User: The target is a colicin immunity domain-containing protein from Amycolatopsis: MSTRDRPARRDLVGYVELIDRFVGREIDAGLFEAEYLRMVKDDEVMHGDPAFGAIDELFFHVDEYFVLPDASADDRARAEEALRARARAAGEKLRVLRTQPRNLDVS

The starting binder is a nanobody: QVQLVESGGGLVQAGGSLRLSCAASGSIFDIYSMGWYRQAPGKQRELVAVIRSNGRTRYADSVEGRSTISSDNAKNTVYLQLSSLKPEDTAVYYCNAKSLIEGGILRTVRYWGQGTQVTVSS

Here is the predicted structure of the unmutated complex.
């Protein structure tokens, strides 16, 4: 059950939308990295678990994301697809949390 | 501009310990994380450990339980303590800092040290 004092759900929309654009290939990994880091840096909401866990886990995968300037095409693709897989997993978790906007009356 | 200077590498016997240091200077205000990567001959550079400006850390599975990353913010220095060293830990270890630059086009910038060799003999 979500807590009555936590506004975490409204703040999750931005994360889900950004993640969906990267997973859907509307933006590249570089832009996703910069925007995700900015969103986390500017986030003043104290998210409860599991929302905090999902946001923080993806942040570390974004922080790990690394491609040398002279990396092969295969290495670049592998790194980007690994990050996209992590983003997809985080997005699925956050999407579920967003769709539970109140204490469930019955589901 | 950020400059990173590593120290603490060297030759050590298996089972031993080393402490690597990385001092940052220059435009350090924008740094949001620092960490250590390593590269063994013929392999890709890989993460070892990272510490965010809020103190949170993460470790590669291969070194979890045998490593500790920490920071001394007064000295703008990050440390990596490695213990129970194995020959497979032999690599060049690179300090890394990451900054988020918000002027103009939003972007990230990565800075690297020149690396310090760690060699673990059996």
């Amino acid at each position: 059950m979500s807590t009555r004092d936590r506004p975490a759900r409204r703040d999750l929309v931005g994360y889900v939308e950004l993640i969906d654009r990267f997973v859907g290939r509307e933006i590249d990994a570089g832009l996703f990295e910069a925007e995700y880091l900015r969103m986390v840096k500017d986030d003043e909401v104290m998210h409860g678990d599991p929302a905090f866990g999902a946001i923080d886990e993806l942040f570390f995968h974004v922080d790990e994301y690394f491609v040398l300037p002279d990396a092969s095409a295969d290495d670049r693709a592998r790194a980007e697809e690994a990050l996209r897989a992590r983003a997809r997993a985080a997005g699925e978790k956050l999407r579920v949390l967003r769709t539970q906007p109140r204490n469930l009356d019955v589901s | 501009q950020v400059q990173l200077v590593e120290s603490g590498g060297g030759l050590v016997q298996a089972g031993g310990s080393l402490r690597l240091s990385c001092a940052a200077s220059g435009s350090i205000f924008d740094i949001y994380s620092m960490g250590w990567y390593r590269q063994a001959p013929g392999k890709q550079r890989e993460l070892v450990a990272v510490i965010r400006s809020n103190g949170r850390t993460r470790y590669a599975d291969s070194v979890e339980g045998r490593s500790t990353i920490s920071s001394d913010n007064a000295k703008n220095t990050v440390y990596l303590q490695l213990s129970s060293l194995k020959p497979e830990d032999t690599a060049v270890y690179y300090c890394n800092a990451k900054s988020l630059i918000e002027g103009g086009i939003l972007r990230t910038v990565r800075y690297w040290g020149q690396g310090t060799q760690v060699t673990v003999s059996s």

Where do they meet?

Reply: On a mostly helical face of the target, where Leu37, Phe59, Phe60 and the loop residue Phe66 lie among acids such as Glu33, Asp56 and Asp63. All three binder CDRs and some framework residues touch it. Numbering runs sequentially along each chain, not by an antibody scheme. Every structure here, and every gain, loss or tie in binding, is computed rather than measured.

User: Would a candidate with binder changes Y32F and R52Y outcompete the starting design?

Reply: Yes, it is predicted to, and it becomes the working design. In CDR1, Phe32 keeps the packing on target Leu37 and Phe59 and adds Lys41. In CDR2, Tyr52 gives up arginine's salt bridge to target Asp56 and its contact with Phe60, but hydrogen-bonds to Asp63, which binder Ser33 stops doing. Either change could be responsible.

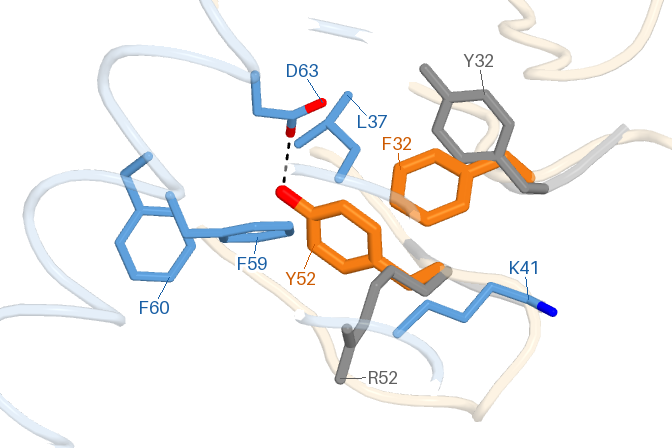
Y32F and R52Y near target Leu37, Lys41, Phe59 and Asp63, with old side chains gray, new ones orange and target residues blue. These views use one predicted model apiece and draw its polar contacts as dashes; some don't hold up in repeat predictions, and the text doesn't count them.

User: With F32V, L100I and T108N, does the binder become less sticky?

Reply: Yes, far less by prediction, so all three are dropped. Phe32 and CDR3's Leu100 and Thr108 rest against the target helix running from Glu33 to Lys41. The candidate has no reliable modelled pose, so its contacts cannot explain the loss.

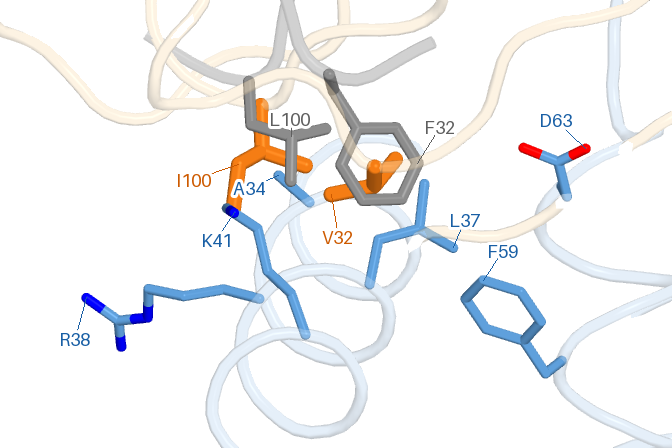
F32V and L100I with target Leu37, Arg38, Lys41 and Phe59.

User: What's the binding verdict on F32Y with Y52F?

Reply: Unfavorable: predicted binding is weaker, and the working design stays. Tyr32 holds target Leu37 but loses Lys41 and Phe59. Phe52 adds packing on target Phe60 but has no hydroxyl to bond with Asp63. Either loss might matter.

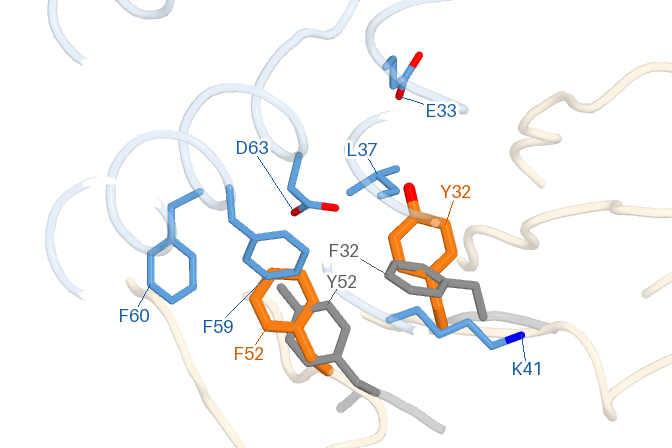
F32Y and Y52F near target Leu37, Phe59, Phe60 and Asp63.

User: Is the binder worse after L106I and T108R?

Reply: Yes, it is expected to bind far worse, so neither is kept. In CDR3, Leu106 covers target Ala34, Glu35 and Arg38, whereas Ile106 reaches only Arg38. Arg108 gains salt bridges to target Glu33 and Asp63, but the pose shifts and binder Arg56 and Arg58 lose contacts. The long side chain may be hard to accommodate.

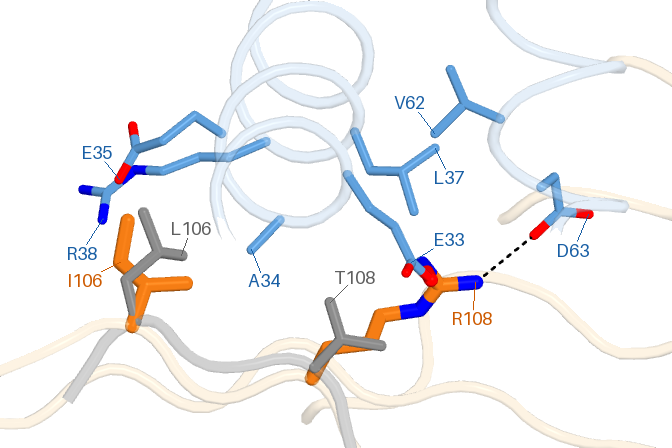
L106I and T108R with target Glu33, Ala34, Arg38 and Asp63.

User: Would F32Y with R56Q outcompete the working design?

Reply: Plausibly not; they are predicted to be evenly matched, and the working design stays. Tyr32 again keeps only target Leu37. In CDR2, Gln56 loses arginine's bridge to target Asp56 and its packing on Phe60. Those contacts seem dispensable here, which hints that Y52F was the costlier partner earlier.

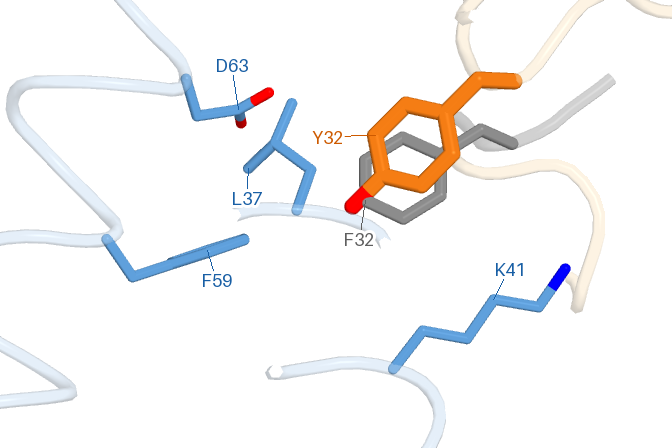
F32Y near target Leu37, Lys41 and Phe59.

User: Do R56Y and T108K make it less sticky?

Reply: Yes, much less in the prediction, and both are discarded. Tyr56 keeps target Phe60 but loses the Asp56 bridge. Lys108 bridges to target Glu33 and bonds to the backbone of Val62 and Tyr65, while binder Lys98 loses its Glu33 bridge and its bond to the Asp63 backbone. The new lysine may simply compete with the existing one.

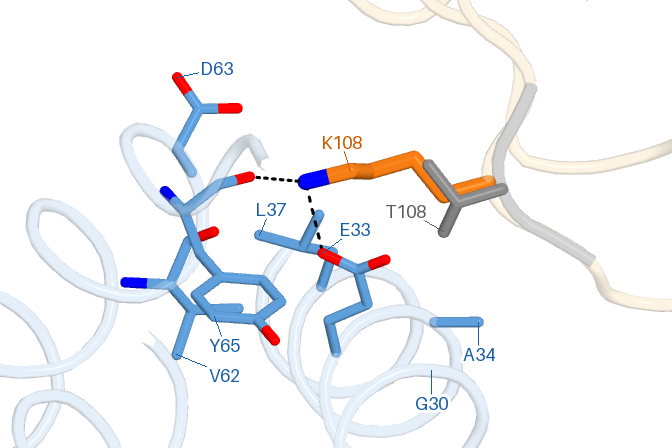
T108K with target Glu33, Leu37, Val62 and Tyr65.

User: What's the verdict on R58K and T108D?

Reply: Unfavorable: much weaker predicted binding, so neither carries forward. In CDR2, Lys58 preserves arginine's packing on target Phe60 and its bridge to Glu64, losing only the packing on Glu64. Asp108 puts a negative charge beside target Glu33, and that repulsion is the likelier culprit.

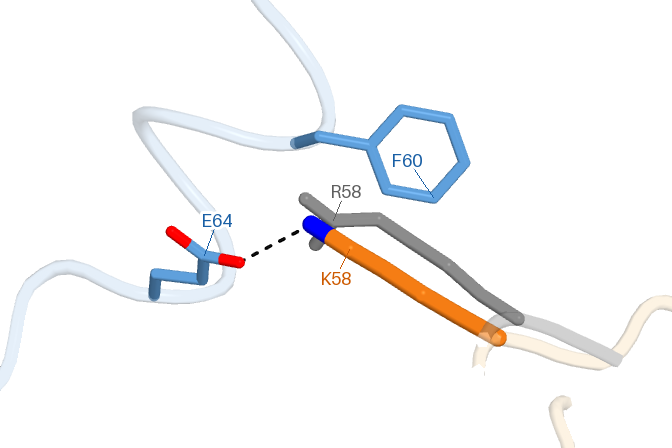
R58K beside target Phe60 and Glu64.

User: Is it a worse binder after K98H, L100Y and R110K?

Reply: Yes, far worse as computed, and the working design stands. In CDR3, Lys98 bridges to target Glu33 and Asp63, Leu100 lies against Leu37 and Arg38, and Arg110 engages Glu33, Tyr65 and Phe66. Histidine would supply little of lysine's charge, but no trustworthy pose emerges, so the cause stays open.

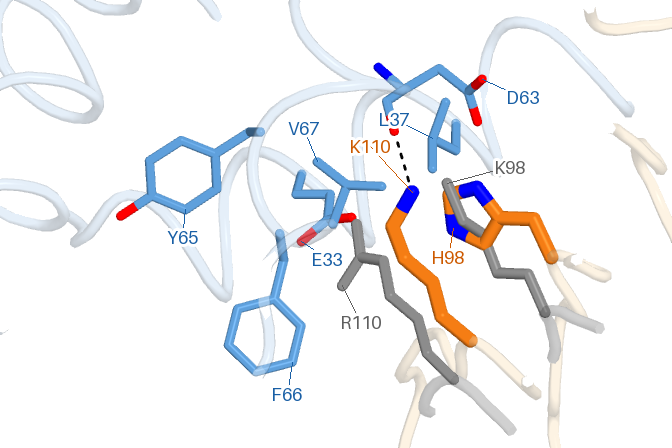
K98H and R110K with target Glu33, Asp63, Tyr65 and Phe66.

User: Would Y52F, L106G and T108S together outcompete the working design?

Reply: No, that candidate is predicted to lose by a wide margin and is set aside. Phe52 again forfeits the hydrogen bond to target Asp63. Gly106 only grazes the helix that leucine covered. Ser108 hydrogen-bonds to target Glu33, while binder Arg110 loses its bridge there. Losing leucine's nonpolar bulk plausibly contributes.

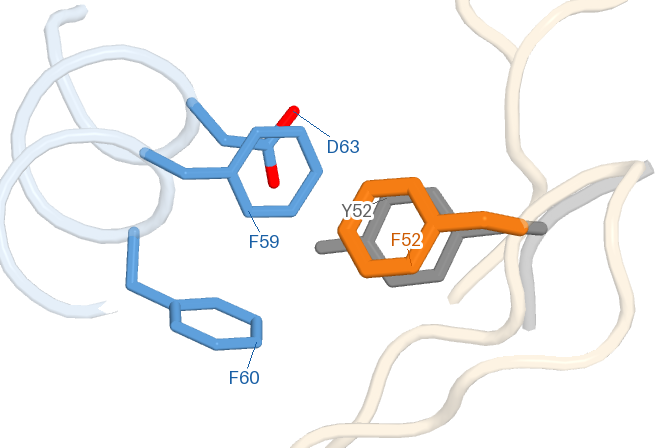
Y52F near target Phe59, Phe60 and Asp63.

User: With F32L, Y52R and T108A, does it become less sticky?

Reply: No, it is predicted to be stickier, and this becomes the working design. Leu32 keeps target Leu37 and Lys41 but releases Phe59. Arg52 recovers the bridge to target Asp56 and lies against Phe59 and Phe60. Ala108 still touches target Glu33. Binder Ser33 regains its bond to target Asp63 and binder Val50 returns to Phe60, though binder Arg58 lets go of Glu64. The combination seems to fit better, with no single change isolated.

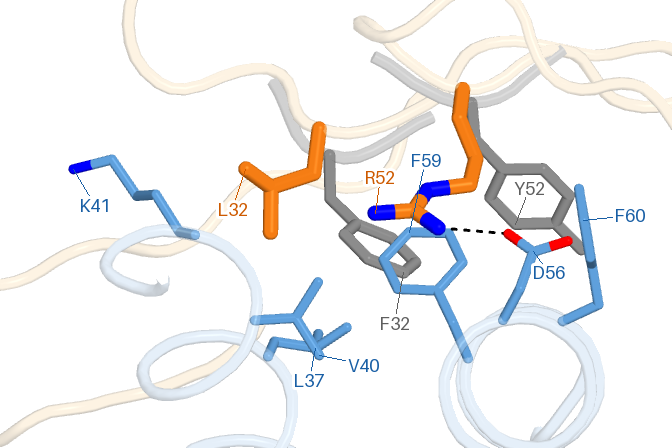
F32L and Y52R with target Leu37, Lys41, Asp56, Phe59 and Phe60.

User: What's the verdict on R56Q with R107S?

Reply: Indifferent: no real change in predicted binding, so neither is adopted. Gln56 swaps the salt bridge to target Asp56 for a hydrogen bond, keeping Phe60 but losing Phe52. CDR3 position 107 only brushes target Ala34 either way. Neither arginine appears essential.

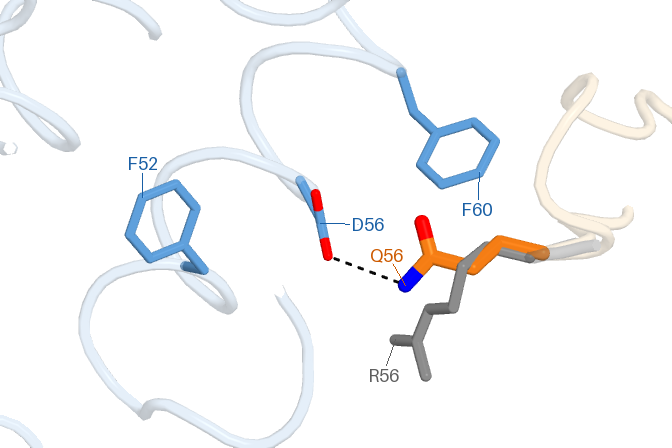
R56Q beside target Phe52, Asp56 and Phe60.

User: Is it worse after L32T, R52T and R58I?

Reply: Yes, the modelled binding is far worse, and none is kept. Thr32 leaves target Leu37 and Lys41 to bond with Asp63. Thr52 keeps target Phe59 but loses Asp56 and Phe60, while Ile58 still touches Phe60. The threonines are probably too short to replace the lost packing and salt bridge.

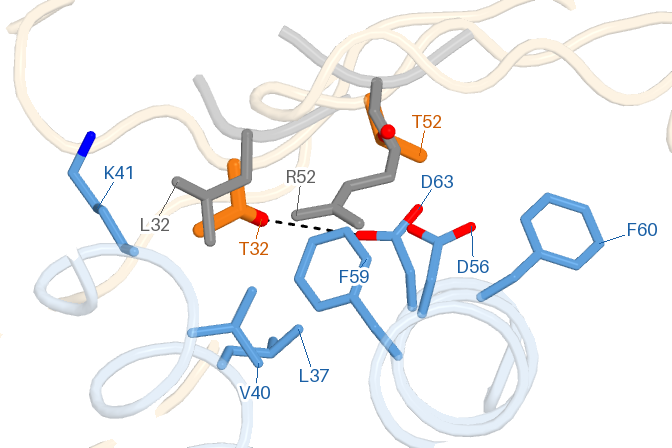
L32T and R52T with target Leu37, Lys41, Asp56, Phe59 and Asp63.

User: Would S33G, R52Y and R110H outcompete the working design?

Reply: No, a large loss is predicted, so they are dropped. In CDR1, Gly33 loses serine's contact with target Phe59 and its bond to Asp63. Tyr52 touches only target Phe59, without its earlier Asp63 bond. His110 trades the target's Asp63 backbone and Phe66 for a bond to Glu33. The pose shifts, suggesting that these residues together help seat the binder.

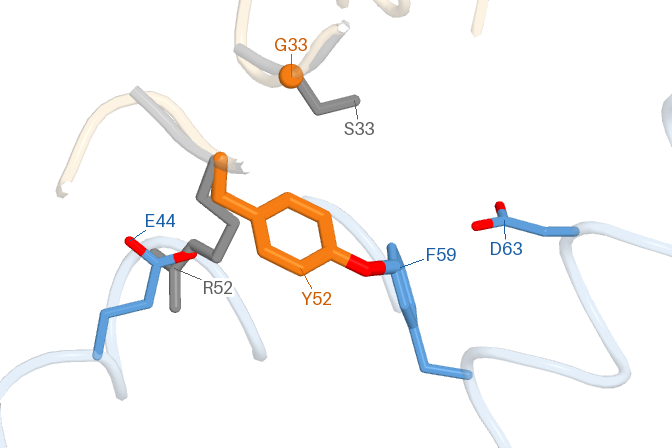
S33G and R52Y near target Phe59 and Asp63.

User: Do L100E and L106N make it less sticky?

Reply: Yes, far less by prediction, and both leucines stay. Glu100 bridges to target Arg38 but abandons Ala34 and Leu37. Asn106 leaves target Ala34, Glu35 and Arg38 for Leu31. A new ion pair apparently cannot replace nonpolar cover on this helix.

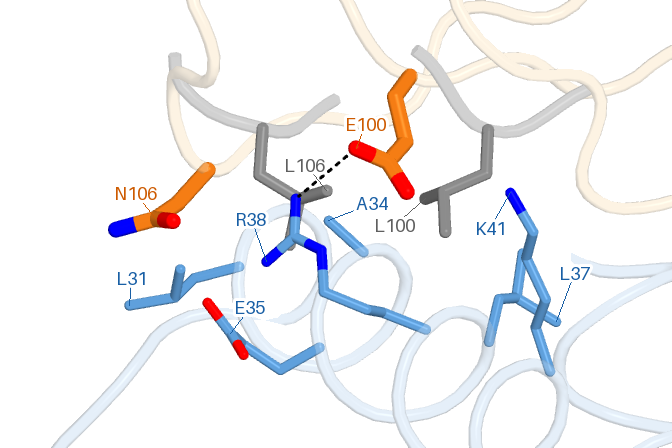
L100E and L106N with target Leu31, Ala34, Leu37 and Arg38.

User: What's the verdict on S33D with R52Y?

Reply: Unfavorable: predicted binding is much weaker, and the working design holds. Binder Asp33 replaces a hydrogen bond to target Asp63 with a nearby like charge. Tyr52 rests on target Phe59 and Asp63 but loses the Asp56 bridge. Repulsion probably contributes, since Tyr52 has featured in an improved candidate.

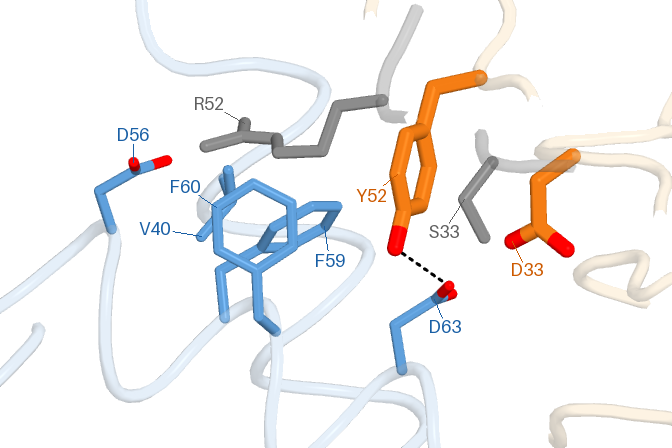
S33D and R52Y near target Asp56, Phe59 and Asp63.

User: Is it worse after S33E and L106W?

Reply: Yes, it is expected to bind far worse, so neither is retained. Binder Glu33 also trades serine's bond for a negative charge beside target Asp63. Trp106, despite its size, keeps only target Arg38, losing Ala34 and Glu35. Both repulsion and poor fit are plausible.

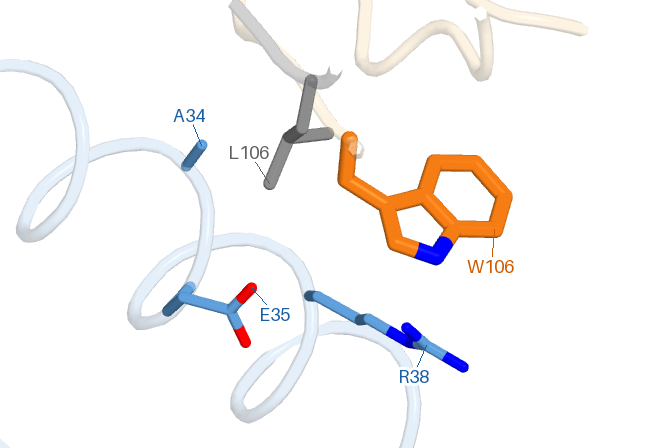
L106W with target Ala34, Glu35 and Arg38.

User: Would S33F with V50L outcompete the working design?

Reply: No, it is predicted to fall far behind and is discarded. Phe33 lies against target Phe59 and Asp63 but cannot make serine's hydrogen bond. In CDR2, Leu50 loses valine's contact with target Phe60, and binder Arg52 and Arg56 lose that ring too. The extra bulk may hold CDR2 away.

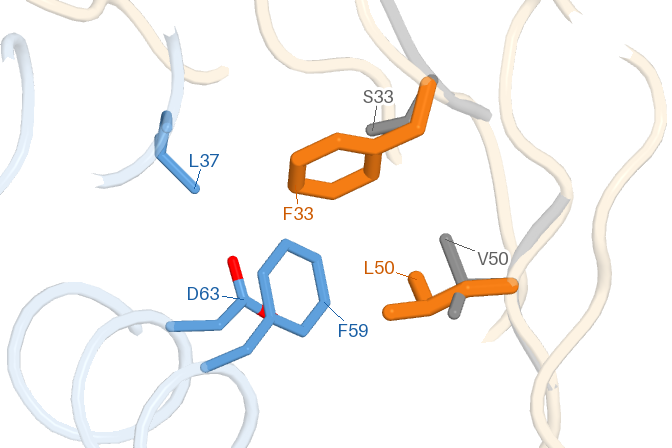
S33F and V50L near target Leu37, Phe59 and Asp63.

User: With S33L and R107Q, does it become less sticky?

Reply: Yes, predicted binding is weaker, so neither is kept. Leu33 touches target Phe59 and Asp63 without the hydrogen bond, and salt bridges gained elsewhere do not make up the difference. Gln107, like arginine, only skims target Ala34, so S33L is the likelier cause.

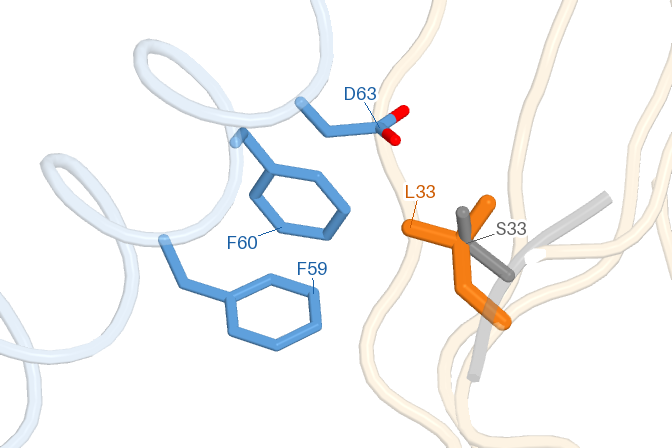
S33L beside target Phe59, Phe60 and Asp63.

User: Which design comes out best overall?

Reply: The one from the F32L, Y52R and T108A candidate: QVQLVESGGGLVQAGGSLRLSCAASGSIFDILSMGWYRQAPGKQRELVAVIRSNGRTRYADSVEGRSTISSDNAKNTVYLQLSSLKPEDTAVYYCNAKSLIEGGILRAVRYWGQGTQVTVSS

Since Arg52 is restored, it differs from the start only by Y32L and T108A. Its predicted binding is far better than the starting design's, and its interface is modelled with confidence.

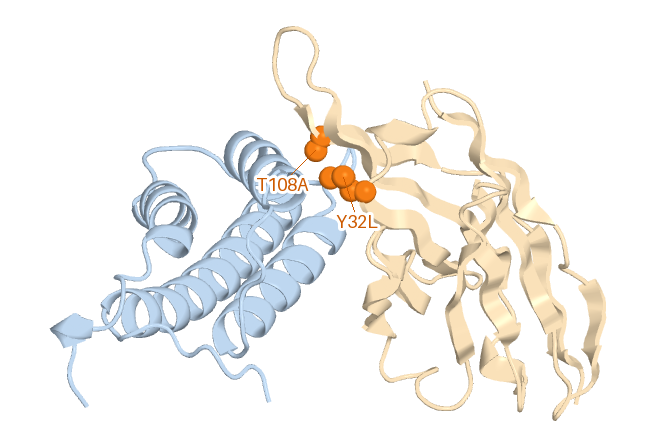
The whole final complex, with the target pale blue, the binder pale orange and the side chains changed by Y32L and T108A as orange spheres.

User: What does this target want from a binder?

Reply: The predictions favor nonpolar packing with well-placed positive charges, though changes always came in groups, so each preference is an inference. On the target helix from Ala34 to Lys41, they favor leucines at binder positions 32, 100 and 106. Next to target Glu33, they favor a small, neutral residue at binder position 108, with binder Lys98 providing the salt bridge and Arg110 reaching the target's Asp63 backbone and Phe66.

Around target Phe59 and Phe60, they favor binder Val50 and Arg52, the latter also pairing with target Asp56, with binder Arg56 and Arg58 adding packing. Binder position 33 suits serine, which is small and can hydrogen-bond to target Asp63. Binder position 56 tolerates glutamine, and 107 seems to matter little.

They disfavor acids at binder positions 33 and 108, bulk at 33, long positive side chains at 108, and replacing Leu100 or Leu106, even where the substitute gains a salt bridge.